Redesigning a nanobody against a Bacillales carbohydrate-binding domain, one candidate at a time

The starting design was a nanobody, a single antibody domain that reaches its target mostly through three loops, CDR1, CDR2 and CDR3. The target was a carbohydrate binding domain-containing protein from Bacillales, possibly one domain of a longer protein. Both chains are numbered sequentially from their first residue, not by an antibody scheme.

Target sequence: MIQNILTINEDFEDDTTAPWLSRNTRLITVQSNTGKKHIRFQAPVRGSETSYLAQRVTLVPNHAYKITFFAKSKSNTGKLRVSLVGSFDPGTLIPIKKIPSSYRRFTVIIPAFAIGEKTDFDLEFRIINSSTTSIILDLDTVSLTQL

Starting nanobody: QVQLQESGGGLVQAGGSLRLSCAASGNISSIYAVGWYRQAPGKERELVASILKSGSTNYADSVKGRFTISRDNAKNTVYLQMNSLKPEDTAVYYCAAYVKGDDDDDDTYNPFLAYWGQGTQVTVSS

A model of the two together, with the target as the first chain:
């Protein structure tokens, strides 16, 4: 049986972003995918602090994992990087121009070799902004399941 | 476009040794990692060992100290040296080569595509 490893605030319906570590994000009430709240990234222009959201996870060694989430954006530049920080996976870059203005489900697969023998990683969502305009992206309903 | 040929399986007594080979052909320069998996009857396929292009290796706890993964770049072959074999090592062993994937699937991103060998049986008798 495969279960979502994220057990706390994965749908952002708590009144805070905890236990997520975050920078240049905020909790938004209204327009969430599954409830009244979601996370909005507000990534500043190039050369500024990045915008990210991360949660520490403990995983079973040498197993593959699936990350799913819902995202929307009206921005047309930049990339969303989805990764397990600390793994051998360099991260998946999703061009934000491919993320529609209404919520859409996305899936990222992390192969077993990228986990290797380690157990502890940060599940991270990060905006990469190389443009002269700020980027806004909304994220909700995150899951991480062992495959 | 990677083809894998496995060899080296067979029947061996407990405490014995076998060496599995996974010979790669095709676009081998694109291979990011090779892994050996095994699947015993009624069990899920599990990663036994892997070797990255960098040379970094990983092992399952159940085989550490007994199995060694290595690579011969001249022969484009990855080996799994299996020593001190136990009956619980009995399984079909598969190699998989991972190549950086295409991100064109609409809703699913696979950073790596896996190419699989056909499998080789290892049977360890008591």
């Amino acid at each position: 049986m495969i279960q979502n490893i994220l057990t706390i605030n994965e749908d952002f319906e708590d009144d805070t972003t905890a236990p997520w570590l975050s920078r240049n994000t905020r909790l938004i009430t209204v327009q969430s995918n599954t409830g009244k709240k979601h996370i909005r990234f507000q990534a500043p222009v190039r050369g500024s602090e990045t915008s990210y959201l991360a949660q520490r996870v403990t995983l079973v060694p040498n197993h593959a994992y699936k990350i799913t989430f819902f995202a929307k954006s009206k921005s047309n530049t930049g990339k969303l990087r989805v990764s397990l920080v600390g793994s051998f996976d360099p991260g998946t870059l999703i061009p934000i121009k491919k993320i529609p203005s209404s919520y859409r489900r996305f899936t990222v697969i992390i192969p077993a070799f990228a986990i290797g023998e380690k157990t502890d990683f940060d599940l991270e969502f990060r905006i990469i902004n190389s443009s002269t305009t700020s980027i806004i992206l909304d994220l909700d309903t995150v899951s991480l399941t062992q495959l | 476009q990677v083809q894998l040929q496995e060899s080296g399986g067979g029947l061996v007594q407990a405490g014995g040794s076998l060496r599995l080979s996974c010979a790669a052909s095709g676009n081998i320069s694109s291979i990011y990692a090779v892994g050996w998996y095994r699947q015993a009857p009624g069990k899920e396929r599990e990663l036994v060992a892997s070797i990255l292009k960098s040379g970094s290796t990983n092992y399952a706890d159940s085989v550490k100290g007994r199995f060694t993964i290595s690579r011969d770049n001249a022969k484009n072959t990855v080996y799994l040296q299996m020593n001190s074999l136990k009956p619980e090592d009995t399984a079909v062993y598969y190699c998989a080569a991972y190549v950086k994937g295409d991100d064109d699937d609409d809703d699913t991103y696979n950073p790596f595509l896996a190419y699989w060998g056909q499998g080789t049986q290892v049977t360890v008798s008591s």

In the starting model, CDR3 did much of the work. The binder's Asp107 and Tyr109 formed backbone hydrogen bonds with the target strand around Thr107 and Ile109, and the Tyr109 side chain lay over the target's Thr92, Ile94 and Phe106. Asp107 also paired with the target's Arg104. Nearby, the binder's Tyr98 and Phe112 covered the target's Pro111 and Phe113, helped by Tyr32 and Ala33 from CDR1 and Leu52 from CDR2. At the far edge, Asn58, Tyr59 and Lys64 met the target's Glu117, Lys64 through a salt bridge.

Nothing here was measured in a laboratory: the structures were computed, and each verdict reflects how favorably a structure prediction model judged the interface. Each candidate was built on the working design, the best one so far.

The first candidate carried two mutations, Asn58 to His in CDR2 and Tyr109 to Phe in CDR3. Predicted binding was greatly reduced, and the working design stayed as it was. Asn58 had rested against the target's Gly116 and Glu117, while Tyr109 had covered Thr92, Ile94 and Phe106. The model no longer placed the binder reliably, so new contacts can't be read. Phe keeps the aromatic ring and loses only the hydroxyl, but with His58 present too, the fall can't be assigned to either mutation.

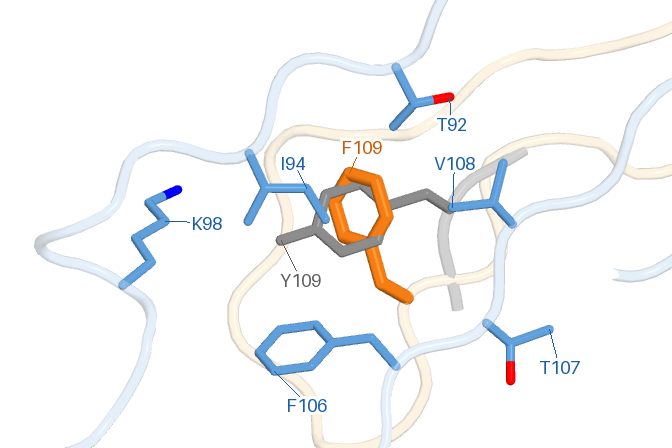
Close-up of the binder's Tyr109 to Phe, with the old side chain gray, the new one orange, and the target's Thr92, Ile94, Lys98, Phe106, Thr107 and Val108 blue. The close-ups each come from a single predicted structure, whose polar contacts are dashed; the text counts only contacts that most of the models share.

The next candidate changed four CDR3 residues: Tyr98 to Gln, Asp103 to Gly, Asp106 to Leu and Phe112 to Asn. Computed binding went down sharply, and none of the four was kept. Tyr98 and Phe112 had both covered the target's Pro111 and Phe113, whereas Asp103 and Asp106 had made no steady contact. The variant's placement was too uncertain to interpret. Swapping two aromatic rings for polar side chains probably suited this greasy patch poorly, though the mutations were not separated.

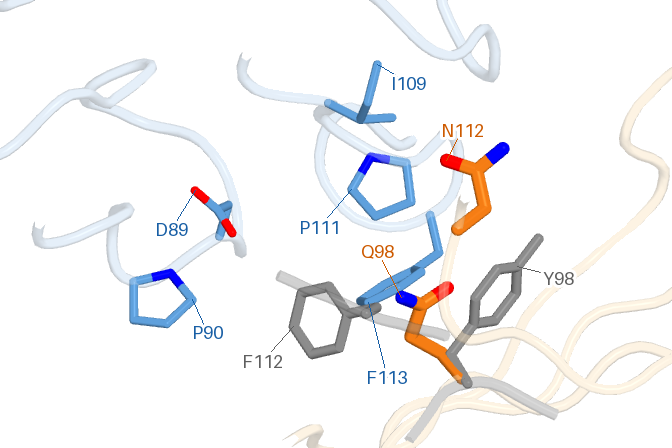
Close-up of the binder's Phe112 to Asn and Tyr98 to Gln, the variant laid onto the earlier design's pose, with the target's Asp89, Pro90, Ile109, Pro111 and Phe113.

A single mutation followed in CDR3, Asp107 to Tyr. Predicted binding was improved, and Tyr107 was carried forward in the working design. Asp107 had formed a salt bridge with the target's Arg104. Tyr107 gave that up but lay against both Arg104 and Phe106, while the backbone hydrogen bonds with the target's Thr107 remained. A likely reason is that the larger aromatic side chain covered more of this surface than the short acid did.

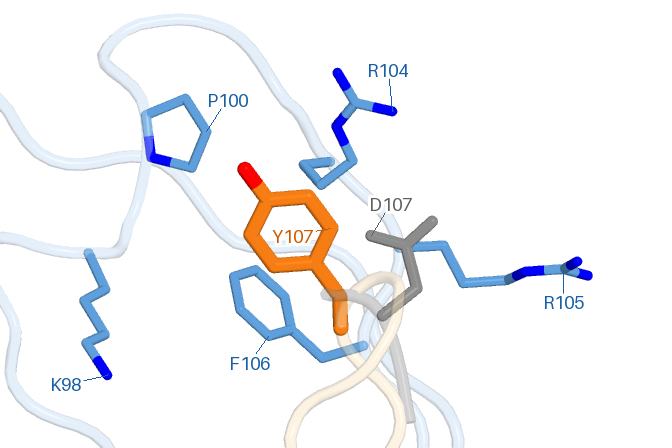
Close-up of the binder's Asp107 to Tyr, with the target's Lys98, Pro100, Arg104, Arg105 and Phe106.

The next candidate paired Asn58 to Asp with Tyr107 to Phe. Computed binding dropped by a large margin, so Asn58 and Tyr107 stayed. Phe107 kept its neighbors Arg104 and Phe106, added the target's Pro100 and held the backbone hydrogen bonds. Trouble showed at the other edge: Asp58 made only faint contact with Gly116 and Glu117, Tyr59 lost its backbone hydrogen bond to Glu117, and the binder's own Asp61 came close to that same acid. Negative charge gathering around Glu117 is a plausible cause, although Phe107 can't be cleared.

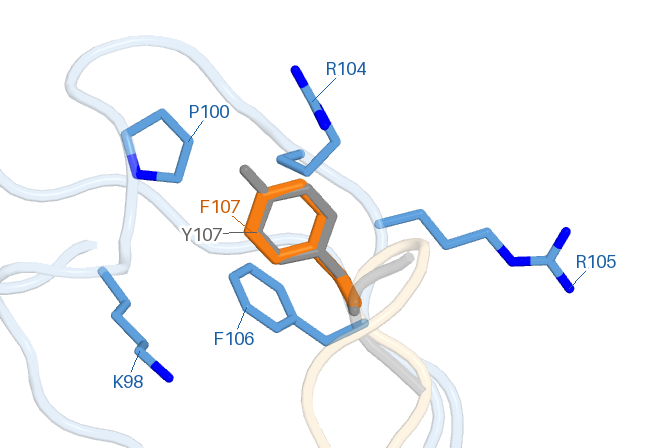
Close-up of the binder's Tyr107 to Phe, with the target's Lys98, Pro100, Arg104, Arg105 and Phe106.

Ser50 to Val in CDR2 was then combined with Tyr107 to Ser in CDR3. Predicted binding was reduced, and the working design did not change. Val50 gained contact with the target's Phe88 and Phe113, where Ser50 had offered little. Ser107 still touched Phe106 and kept its backbone hydrogen bonds, but it no longer reached Arg104, and Tyr59 lost its hydrogen bond to Glu117. The small serine probably left some of the surface under Tyr107 uncovered, but the pair was not tested apart.

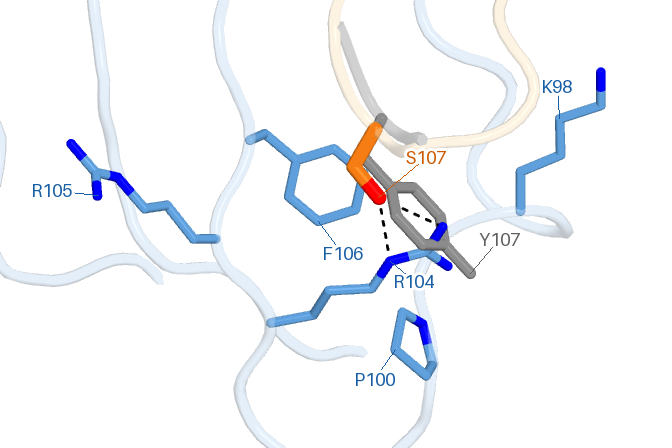
Close-up of the binder's Tyr107 to Ser, with the target's Lys98, Pro100, Arg104, Arg105 and Phe106.

Two neighbors in CDR1 changed next, Ala33 to Ser and Val34 to Thr. Computed binding went up, and both mutations joined the working design. Ser33 touched the target's Phe113 just as Ala33 had, and position 34 made no steady contact before or after. Around them, Tyr32 lost its hydrogen bond to the backbone of Phe88 and its contact with Phe113, while the binder's Pro111 settled against the target's Asp89. These mixed changes don't clearly explain the gain, nor do they show which mutation mattered.

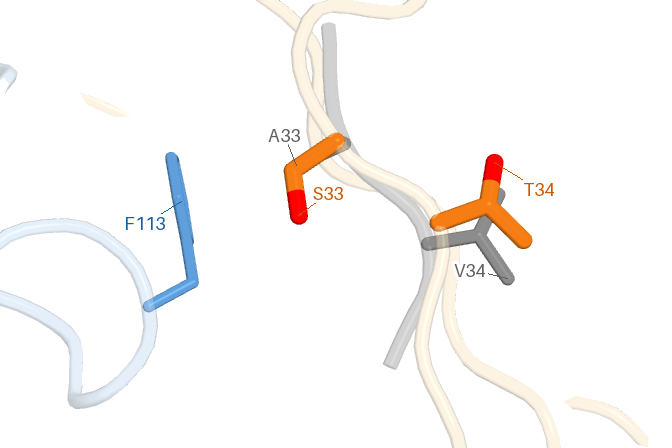
Close-up of the binder's Ala33 to Ser and Val34 to Thr, with the target's Phe113.

Tyr109 to Thr came alone. Predicted binding was reduced, and Tyr109 stayed. The tyrosine had covered Thr92, Ile94 and Phe106 on the target and formed backbone hydrogen bonds with Thr107 and Ile109. Thr109 made only slight contact with Thr92 and Thr107, and the neighboring Tyr107 lost its backbone hydrogen bonds too. Threonine is probably too small to fill the space the aromatic ring had occupied.

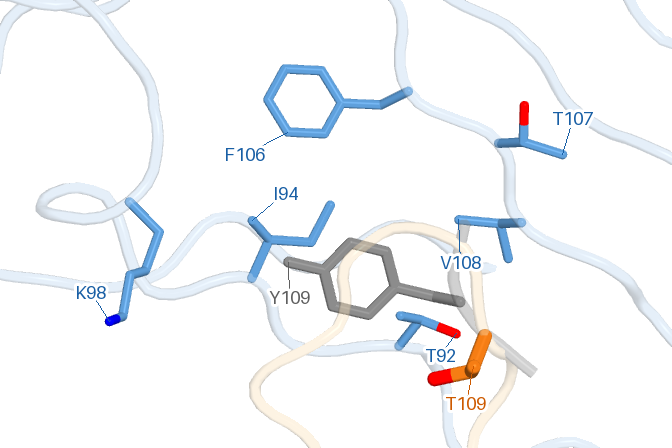
Close-up of the binder's Tyr109 to Thr, with the target's Thr92, Ile94, Lys98, Phe106, Thr107 and Val108.

The next candidate carried Asn58 to Gln, Asp103 to Tyr, Asp105 to Pro and Phe112 to Ala. Computed binding fell heavily, and the working design was left alone. By this stage Asp103 formed a salt bridge with the target's Lys98, and Phe112 covered Asp89, Pro111 and Phe113. The new model gave no trustworthy placement. Losing both an acid near Lys98 and a large aromatic ring may well have hurt, but four simultaneous mutations can't be ranked.

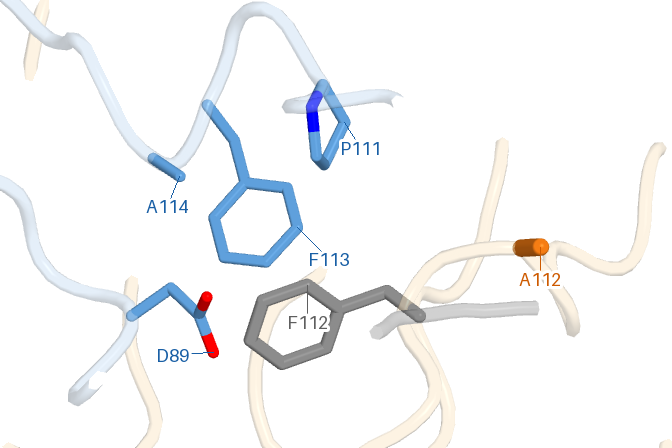
Close-up of the binder's Phe112 to Ala, the variant laid onto the earlier design's pose, with the target's Asp89, Pro111, Phe113 and Ala114.

Another set of four followed: Asn58 to Ala, Tyr98 to Trp, Tyr107 to Ser and Tyr109 to Ser. Predicted binding was far lower, and all four were dropped. Tyr107 and Tyr109 had lain side by side along the target strand, reaching Pro100, Arg104 and Phe106 in one case and Thr92, Ile94 and Phe106 in the other. The binder could no longer be placed with confidence. Removing two neighboring aromatic rings is a reasonable suspect, with the shares of Ala58 and Trp98 unknown.

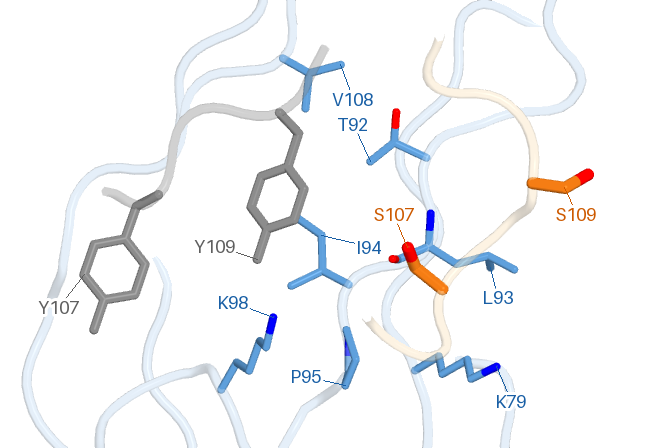
Close-up of the binder's Tyr109 to Ser and Tyr107 to Ser, the variant laid onto the earlier design's pose, with the target's Lys79, Thr92, Leu93, Ile94, Pro95, Lys98 and Val108.

Tyr98 to Phe and Phe112 to Tyr came together, moving one hydroxyl from the first position to the second. Computed binding went down by a wide margin, and the original pair stayed. Tyr112 kept the target's Asp89, Pro111 and Phe113 and even gained a hydrogen bond to Asp89. Phe98 still met Phe113 but lost Pro111, and the binder's Pro111 lost Asp89. Those small losses hardly account for so large a drop.

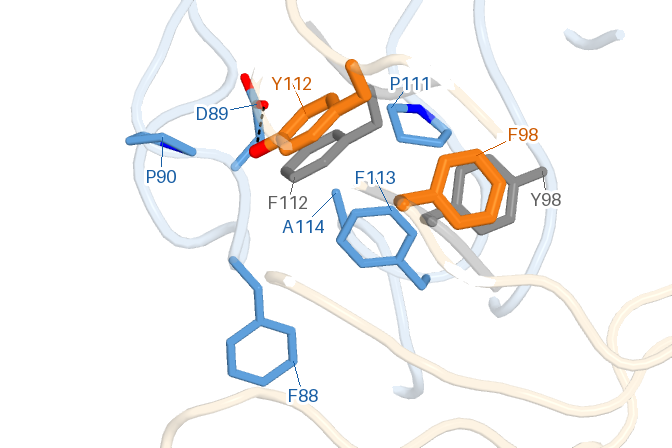
Close-up of the binder's Phe112 to Tyr and Tyr98 to Phe, with the target's Phe88, Asp89, Pro90, Pro111, Phe113 and Ala114.

The next candidate held Asn110 to Ile and Phe112 to Ser. Predicted binding was greatly reduced, and neither was adopted. Asn110 had sat against the target's Ile109, and Phe112 against Asp89, Pro111 and Phe113. No reliable arrangement emerged for the variant. Serine offers far less nonpolar surface than phenylalanine, which may have contributed, but the effect of Ile110 remains unseparated.

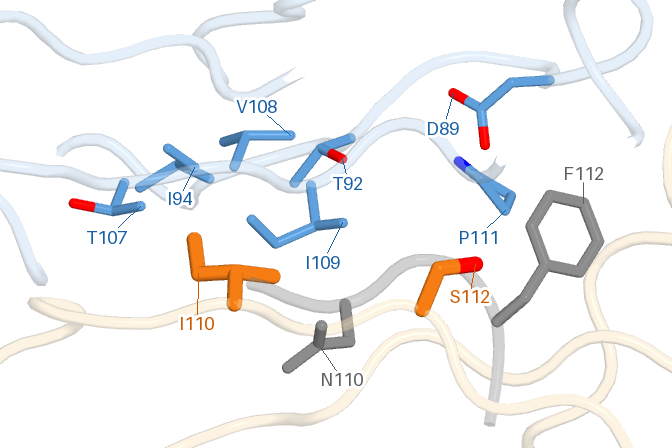
Close-up of the binder's Phe112 to Ser and Asn110 to Ile, with the target's Asp89, Thr92, Ile94, Thr107, Val108, Ile109 and Pro111.

Leu52 to Ile in CDR2 was joined by Tyr109 to Ser. Computed binding went down, and the working design held. Ile52 kept the contacts of Leu52 with the target's Phe88 and Phe113. Ser109 had only a weak contact with Thr107 in place of the broad cover and backbone hydrogen bonds of Tyr109. New hydrogen bonds from Tyr32 and Asn58 did not make up the difference. The lost aromatic bulk at 109 is the likelier cause, though not a proven one.

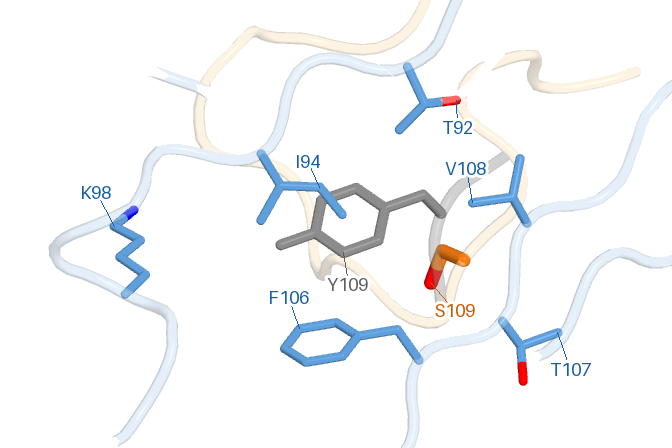
Close-up of the binder's Tyr109 to Ser, with the target's Thr92, Ile94, Lys98, Phe106, Thr107 and Val108.

Asn58 to Ser was then made alone. Predicted binding was essentially unchanged, and the working design kept Asn58. Ser58 gave up contact with the target's Gly116, stayed against Glu117 and formed a hydrogen bond to Asn62. A small, uncharged polar side chain seems to suit this edge about as well as asparagine, one contact having been traded for another.

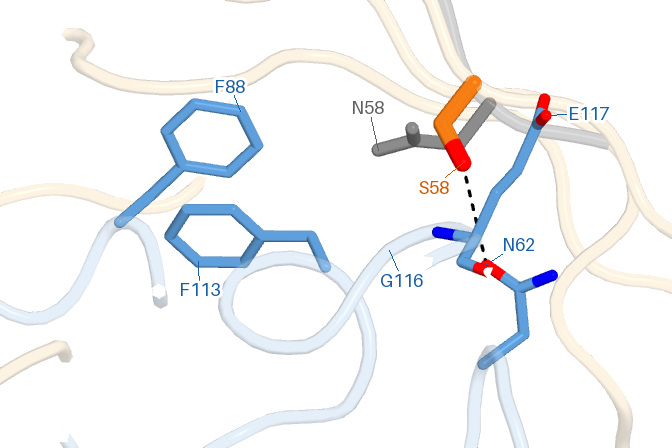
Close-up of the binder's Asn58 to Ser, with the target's Asn62, Phe88, Phe113, Gly116 and Glu117.

Another single mutation was Ser33 to Gly in CDR1. Computed binding fell by a large amount, so Ser33 stayed. Glycine has no side chain, and the contact with the target's Phe113 vanished. Tyr98 also lost the target's Pro111, and the binder's Pro111 lost Asp89, while Phe112 gained Pro90. Even a small side chain at 33 therefore appears to matter in the model.

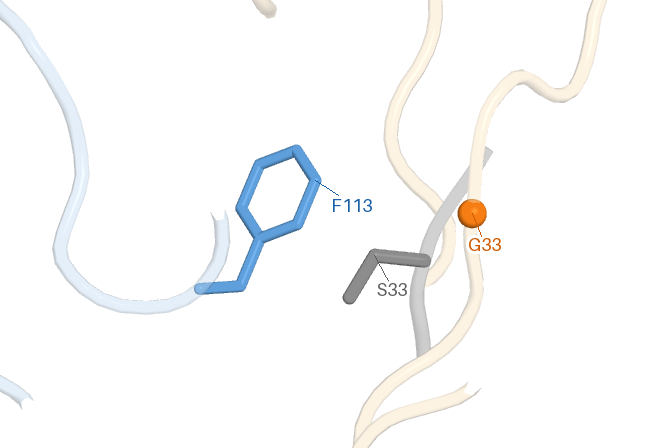
Close-up of the binder's Ser33 to Gly, with the target's Phe113.

Tyr59 to Asn in CDR2 was paired with Pro111 to Asp in CDR3. Predicted binding was reduced, and both were set aside. The whole binder shifted on the target. Tyr59 had made backbone hydrogen bonds to Asn62 and Glu117, and Pro111 had touched Asp89; neither replacement made steady contact. An acid at 111 would probably be unwelcome near the target's Asp89, but Asn59 may share the blame.

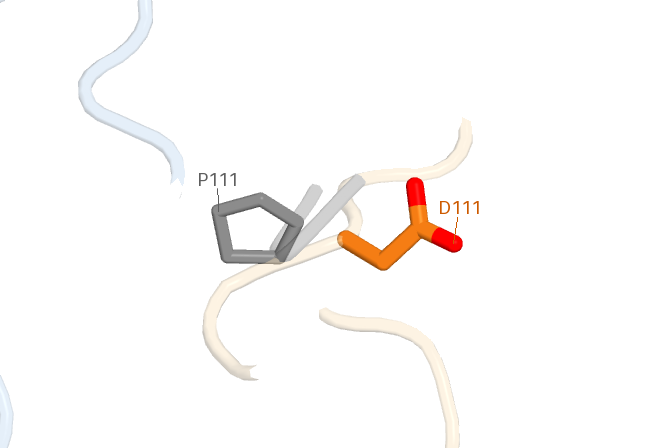
Close-up of the binder's Pro111 to Asp, the old binder laid onto the new pose, with no target residue close enough to be drawn.

The next candidate combined Asn58 to Ser, Lys100 to Pro, Asp104 to Asn and Pro111 to Arg. Computed binding went up, and all four entered the working design. Ser58 again swapped Gly116 for a hydrogen bond to Asn62, a change that had been neutral alone. Positions 100 and 104 had no steady contact before or after. Arg111 lay against the target's Asp89, Gly91 and Thr92, and its side chain formed a hydrogen bond to the backbone of Gly91. A positive charge beside Asp89 is a sensible explanation, but the other changes were not separated from it.

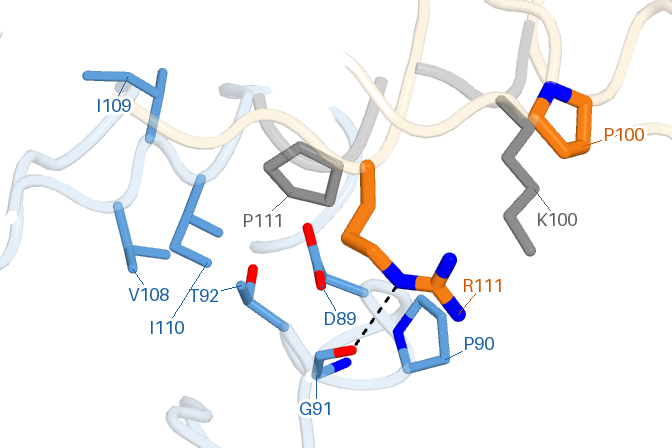
Close-up of the binder's Pro111 to Arg and Lys100 to Pro, with the target's Asp89, Pro90, Gly91, Thr92, Val108, Ile109 and Ile110.

Ser33 to Tyr was tried on that design. Predicted binding was reduced, and Ser33 stayed. Tyr33 still met the target's Phe113, Tyr32 regained its hydrogen bond to the backbone of Phe88, and Arg111 formed a salt bridge with Asp89. Against this, Leu47 lost Asn62 and Ala112, and Leu52 lost Phe113. The bulky ring probably disturbed its neighbors' fit.

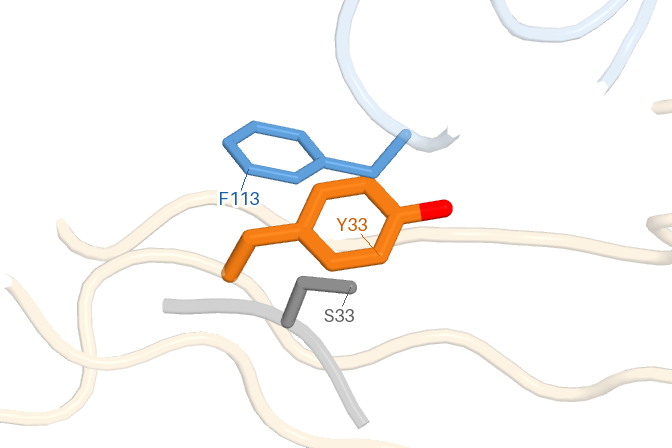
Close-up of the binder's Ser33 to Tyr, with the target's Phe113.

The overall best was therefore the design carrying Ser33, Thr34, Ser58, Pro100, Asn104, Tyr107 and Arg111. Its predicted binding was greatly improved over the start, and the model placed it with confidence.

Final nanobody: QVQLQESGGGLVQAGGSLRLSCAASGNISSIYSTGWYRQAPGKERELVASILKSGSTSYADSVKGRFTISRDNAKNTVYLQMNSLKPEDTAVYYCAAYVPGDDNDDYTYNRFLAYWGQGTQVTVSS

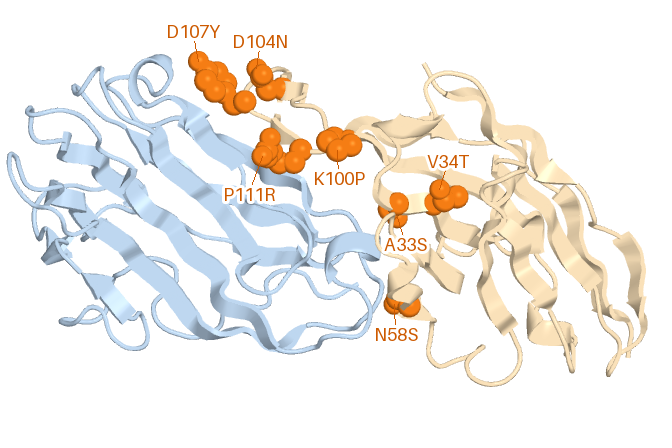
The whole final complex, with the target pale blue, the binder pale orange, and the side chains that differ from the start shown as orange spheres.

What does this target want from a binder? The predictions favor a CDR3 that runs along the target strand from Arg104 to Ile109, with broad aromatic side chains facing it. Tyr109 is the firmest case, since shrinking it to Thr alone lowered predicted binding. Tyr107 beat Asp on its own, while Phe and Ser there were tested only alongside other mutations.

Around the target's Pro111 and Phe113, the predictions favor keeping Tyr98 and Phe112. Every candidate that altered either one fell sharply, even when an aromatic ring remained, but always with other changes present. Position 33, facing Phe113, wants a small side chain: Ser did better than either Gly or Tyr.

Charge matters at the edges. Near the target's Glu117, Lys64 supplies a matching positive charge, and position 58 accepts Asn or Ser equally well; adding an acid there looks risky. Near Asp89, Arg at 111 looks promising and Asp does not, though neither was tested alone. What to avoid, then, is trimming the aromatic residues, crowding position 33, and placing negative charge beside Glu117 or Asp89.